# Design review: a minibinder against a YkoF domain protein

The starting design is an 80-residue minibinder that lays two helices against a thiamin/hydroxymethyl pyrimidine-binding YkoF putative domain-containing protein from Lactobacillales.

Target sequence: MTNEPIACAAGGIDITGCRVSLYPMKDHFAQQIVASIERTDTTAVWQQTDLFSTLFRGEAPSVVDAAAGLFINAYESKTHLVGEFTFSKGCPGDSAGDAFLNGDQAQPNKASNLMNGTFDVDCKYSFYVFRENNYMEEIATIVQLAETYGLAPRSAHYVTMLTGTANQLFGYFEAALAYAHDHLPHYVLEATVSVNSPSKKKAVSHD

Starting design: HLSRFSGLSPAAQEEAANNLQLMIYAYEVYEEEDGDEEELRDVLGSLMRQFFRKFGIEFPNENPEEAAEEMREYYEELVN

Binder helix 1 runs from the target strand around Trp46 to the target helix bearing Gln31 and Val34. Binder helix 2 covers target Glu38 and the loop that follows, from Thr40 to Val45. All structures and outcomes here are computed predictions, with no experiment behind them. Each step makes one substitution in the incumbent, the best design so far.

## 1. Lys54 to Ile

Changing binder Lys54 to Ile is expected to hurt, so the starting design stays. The lysine, on helix 2, hydrogen-bonds to the backbone of target Thr42 and Val45 and rests against Thr43. Isoleucine's side chain cannot donate such bonds, which may be why the variant has no reliable placement.

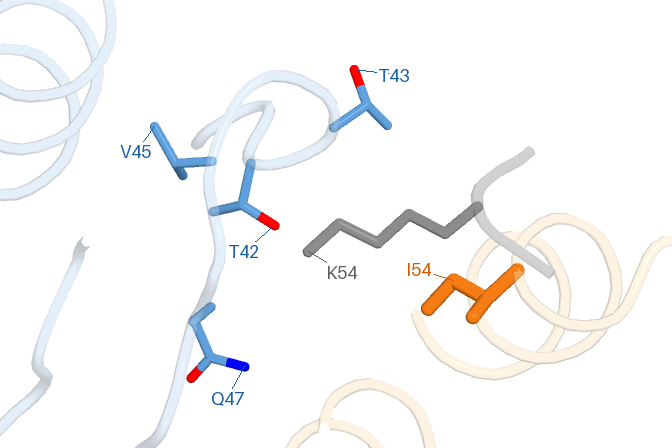
Lys54 to Ile, overlaid on the earlier pose, with the old side chain gray, the new one orange, and target Thr42, Thr43 and Val45 blue. Only one of the repeated predictions is pictured each time, with dashes for its possible hydrogen bonds; the text follows the consensus of the predictions, so the two can differ.

## 2. Tyr25 to Leu

With binder Tyr25 changed to Leu, predicted binding is greatly improved, and the variant becomes the incumbent. Either side chain meets target Val34 from helix 1. Binder Glu33 gains hydrogen bonds with target His28 and Ala30, while binder Glu15 and Ser46 lose contacts. The smaller leucine may let this end of the helix settle closer.

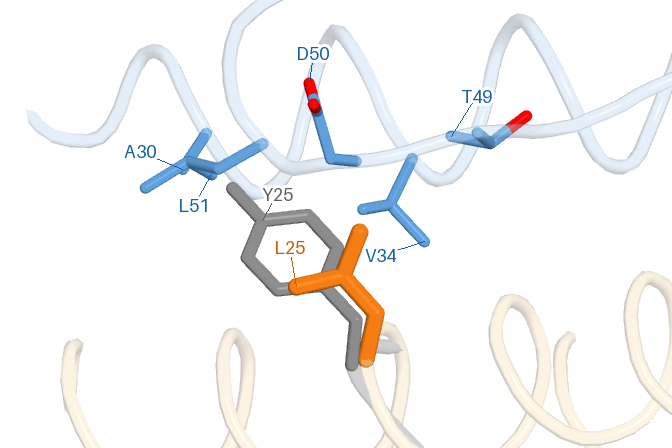
Tyr25 to Leu, beside target Val34, Asp50 and Leu51.

## 3. Glu33 to His

Binder Glu33 to His ranks far worse and is dropped. From helix 1, the glutamate lies against target His28, Ala30 and Gln31 in a network of hydrogen bonds. Histidine replaces a negative charge with a mostly neutral ring, plausibly upsetting that network, though the modelled complex is too uncertain to show how.

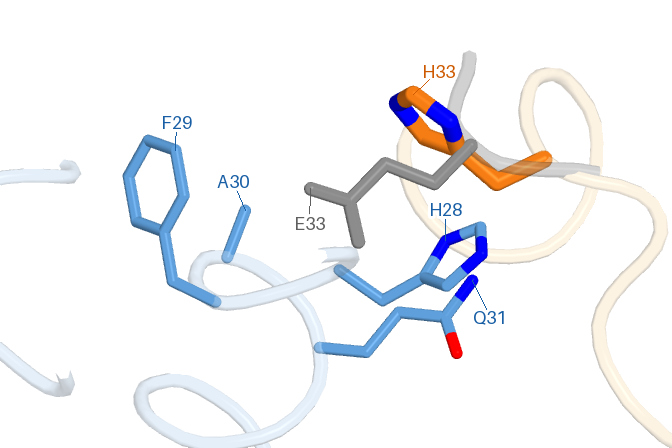
Glu33 to His, near target His28, Ala30 and Gln31.

## 4. Glu33 to Asp

Predicted binding is essentially unchanged by binder Glu33 to Asp, and glutamate stays. The shorter aspartate still touches and hydrogen-bonds to target Gln31 but gives up His28 and Ala30. Those extra contacts appear dispensable while an acidic side chain engages Gln31.

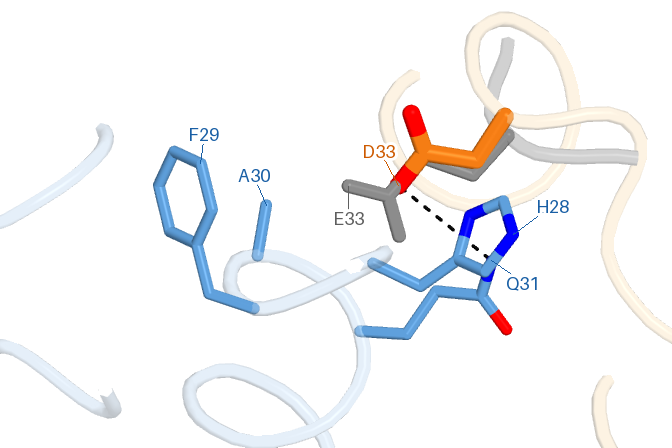
Glu33 to Asp, near target His28, Ala30 and Gln31.

## 5. Glu33 to Gln

Taking binder Glu33 to Gln sharply reduces predicted binding, so the incumbent holds. Glutamine has nearly glutamate's shape and could in principle bond to target Gln31, yet no dependable arrangement emerges. Together with the histidine and aspartate results, this suggests that negative charge matters more here than length.

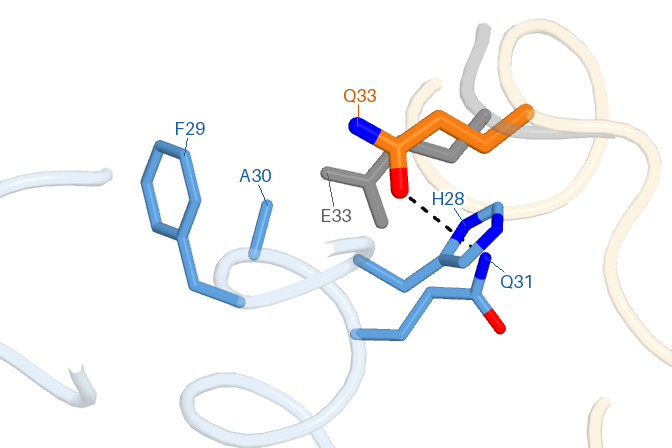
Glu33 to Gln, near target His28, Ala30 and Gln31.

## 6. Tyr30 to His

Binder Tyr30 to His is expected to hurt badly and is not kept. The tyrosine, on helix 1, leans against target Gln31; with histidine, the binder's position becomes uncertain. A smaller, more polar ring may cover that glutamine less well.

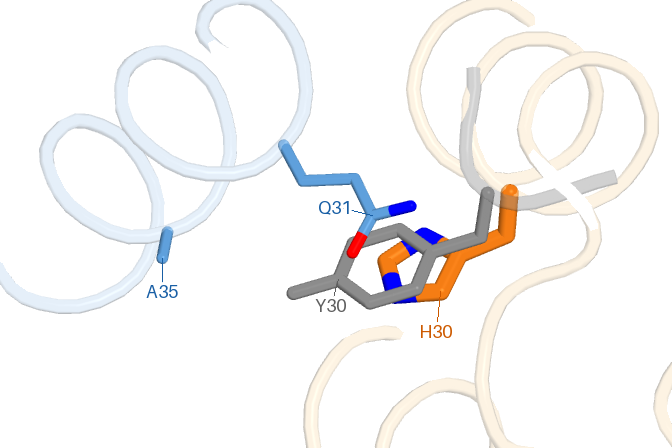
Tyr30 to His, with target Gln31 and Ala35.

## 7. Leu25 to Lys

The substitution of binder Leu25 to Lys ranks far worse, and leucine remains. Leucine offers target Val34 a nonpolar partner, whereas the lysine variant cannot be placed with confidence. The likely cost is holding a charged group against a hydrophobic surface.

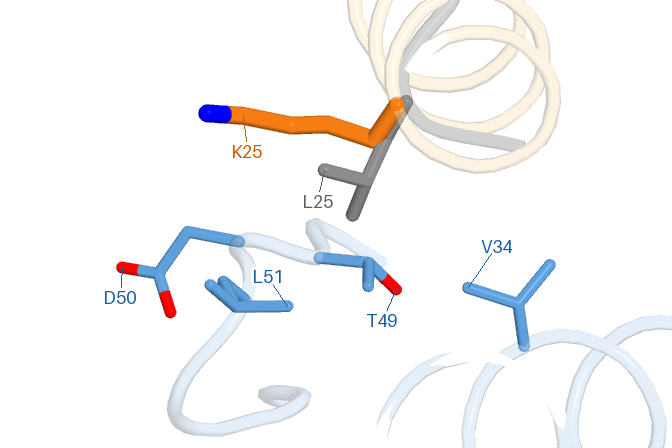
Leu25 to Lys, overlaid on the earlier pose beside target Val34, Asp50 and Leu51.

## 8. Val43 to Ile

Binder Val43 to Ile is expected to help and joins Leu25 in the incumbent. On helix 2, valine meets only target Glu38, while isoleucine also reaches Ala35. Its extra carbon probably fills space along the target helix. A hydrogen bond also appears between binder Glu14 and target Trp46 and may contribute.

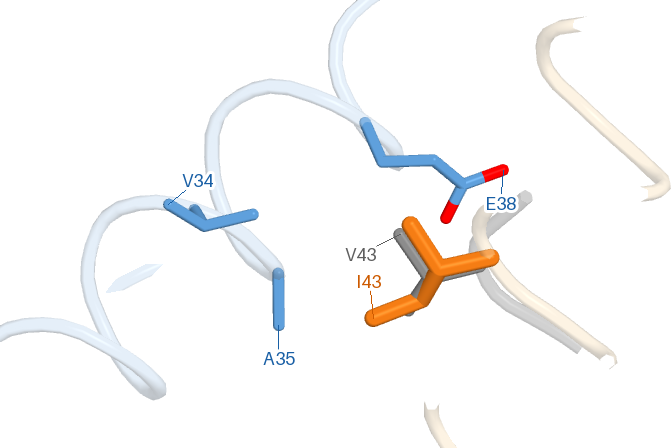
Val43 to Ile, with target Val34, Ala35 and Glu38.

## 9. Val29 to Trp

Predicted binding falls steeply on changing binder Val29 to Trp, so valine is retained. It nestles from helix 1 against target Ala30, Gln31 and Val34. The tryptophan variant yields no trustworthy complex, presumably because its bulky ring crowds this close approach between helices.

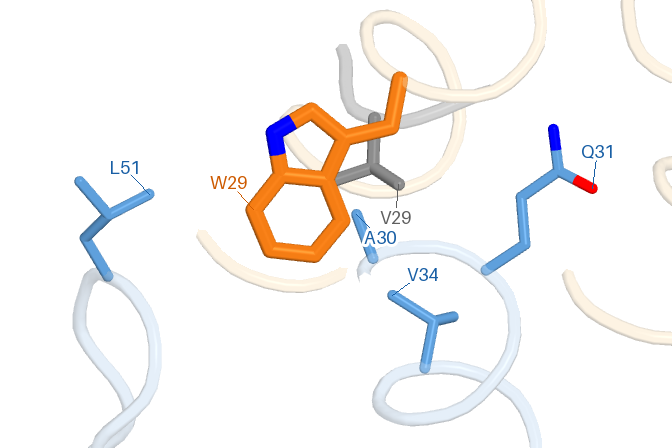
Val29 to Trp, among target Ala30, Gln31, Val34 and Leu51.

## 10. Leu22 to Phe

Binder Leu22 to Phe ranks about level with the incumbent and is not adopted. Leucine, on helix 1, contacts target Ile37 and Thr49; phenylalanine keeps these and adds Val34 and Glu38. Packing lost between binder Glu14 and target Trp46, and between binder Ser46 and target Glu38, may offset the broader coverage.

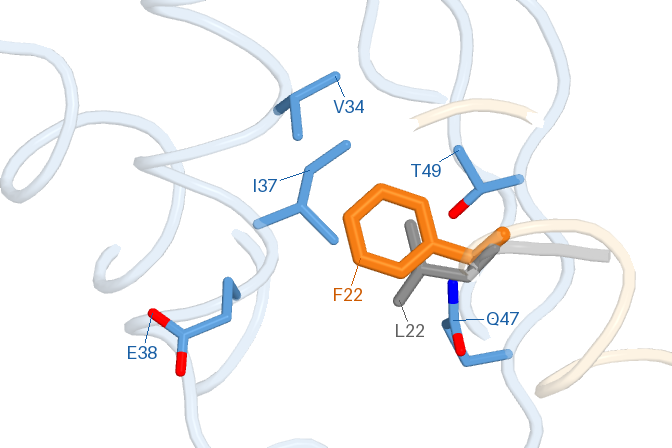
Leu22 to Phe, among target Val34, Ile37, Glu38 and Thr49.

## 11. Glu15 to Asp

Shortening binder Glu15 to Asp improves predicted binding, and the substitution is carried forward. In the previous incumbent, this helix 1 glutamate has no consistent partner on the target. Aspartate sits against target Trp46 and hydrogen-bonds to the Gln47 backbone, so its reach seems better matched to the strand. Binder Asn19 also gains contact with target Gln47, and binder Gln50 adds bonds to the backbone of target Glu38 and Thr40, although binder Glu14 and Glu33 lose some contacts.

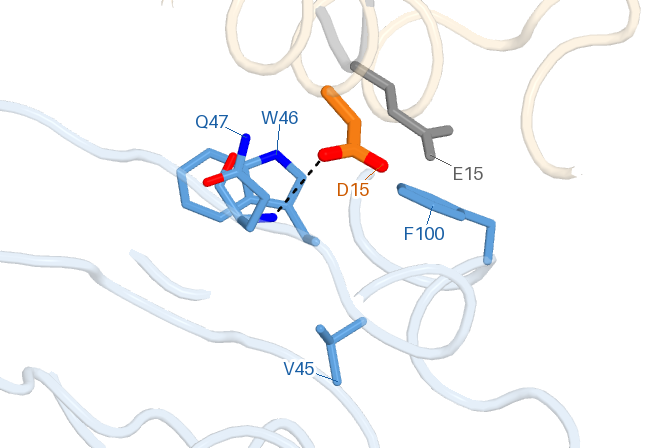
Glu15 to Asp, beside target Trp46 and Gln47.

## 12. Gln50 to Arg

Binder Gln50 to Arg ranks much worse and is discarded. From helix 2, glutamine bonds to the backbone of target Glu38, Thr40 and Thr42, and to the Thr42 side chain. Arginine keeps all but the Thr42 backbone bond. Nearby, binder Arg53 loses its salt bridge with target Asp41 and its contact with Thr43, so the longer, charged side chain may be displacing its neighbour.

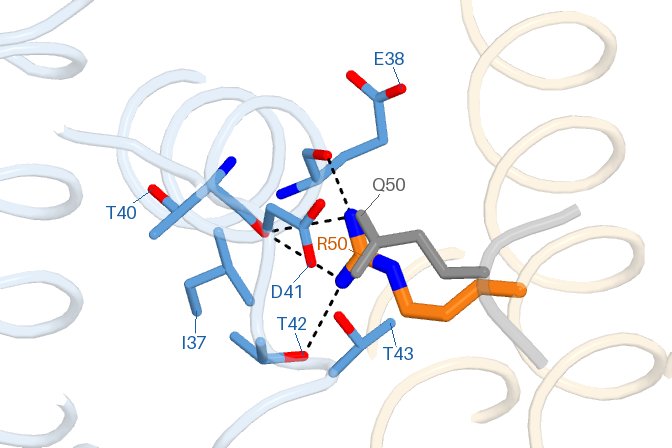
Gln50 to Arg, with target Glu38, Thr40, Asp41 and Thr42.

## 13. Asp15 to Tyr

A large reduction in predicted binding follows from binder Asp15 to Tyr, and aspartate stays. Tyrosine still touches target Trp46, adds Phe100, and hydrogen-bonds to the backbone of Val45 instead of Gln47. Binder Asn18 and Asn19 stop packing against target Gln47, as does binder Glu14 against target Trp46. The ring seems to win its contacts at the expense of the helix's fit.

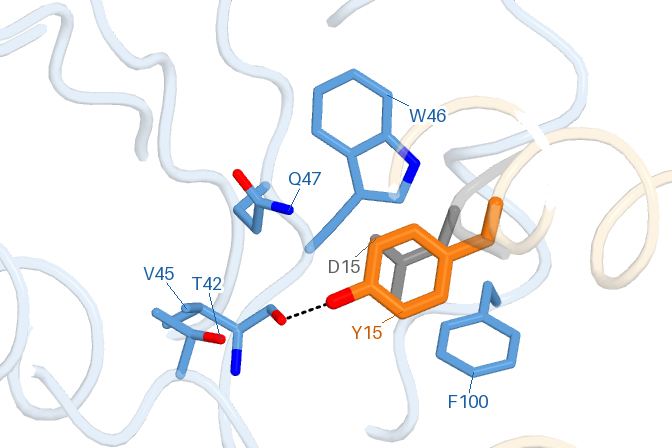
Asp15 to Tyr, beside target Val45, Trp46, Gln47 and Phe100.

## 14. Asn19 to Ala

Trimming binder Asn19 to Ala is expected to hurt greatly, leaving the incumbent in place. The helix 1 asparagine rests against target Gln47, which alanine only grazes. Binder Asn18 also loses its packing there, and binder Gln50 loses bonds to the backbone of target Thr40 and Thr42. Asn19 may therefore help seat both helices.

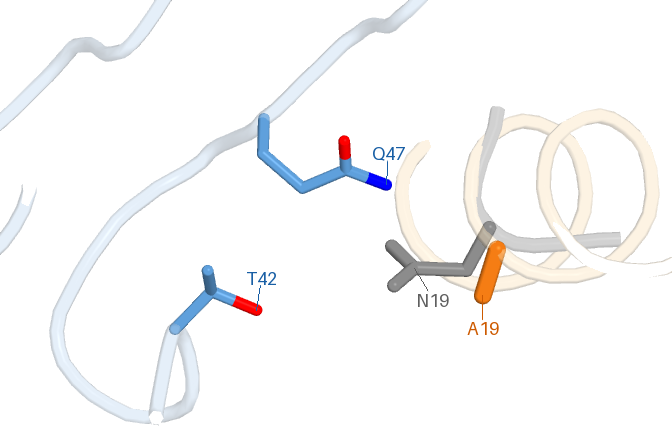
Asn19 to Ala, with target Thr42 and Gln47.

## 15. Tyr30 to Ser

Binder Tyr30 to Ser ranks far worse, so tyrosine is kept. The ring's contact with target Gln31 disappears, serine finds no lasting replacement, and binder Ile43 parts from target Ala35. As with histidine, the side chain is probably too small to support this part of the interface.

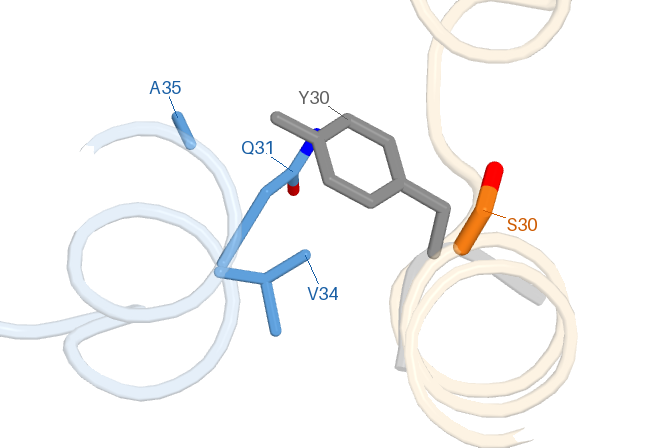
Tyr30 to Ser, with target Gln31, Val34 and Ala35.

## The final design

The best design overall carries Tyr25 to Leu, Val43 to Ile and Glu15 to Asp. It ranks far better than the start, and its interface is predicted with confidence.

Final design: HLSRFSGLSPAAQEDAANNLQLMILAYEVYEEEDGDEEELRDILGSLMRQFFRKFGIEFPNENPEEAAEEMREYYEELVN

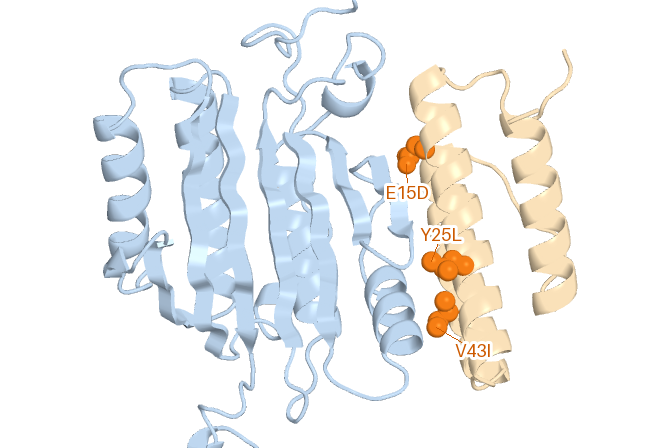
The final complex, with the target pale blue, the binder pale orange and the side chains that differ from the start as orange spheres.

## What this target wants from a binder

Around the target helix, the predictions favor closely sized nonpolar side chains: binder Val29, Ile43 and Leu25, the last of which finally sits against target Asp50 and Leu51. Binder position 22 accepts leucine or phenylalanine. Beside target Gln31, they favor a large aromatic at binder position 30 and an acid at 33.

Along the target strand and loop, they favor polar side chains. Binder Asp15, Asn18 and Asn19 gather around target Gln47, binder Gln50 and Lys54 bond to the loop's backbone, and binder Arg53 pairs with target Asp41. The roles of Asn18 and Arg53 rest on modelled contacts alone, since neither is substituted.

In the binder, the predictions argue against large rings at 15, 25 and 29, lysine at 25, arginine at 50, a neutral residue at 33, a nonpolar one at 54, and smaller side chains at 19 or 30. Extra contacts at one position are a poor guide unless the rest of the interface stays seated.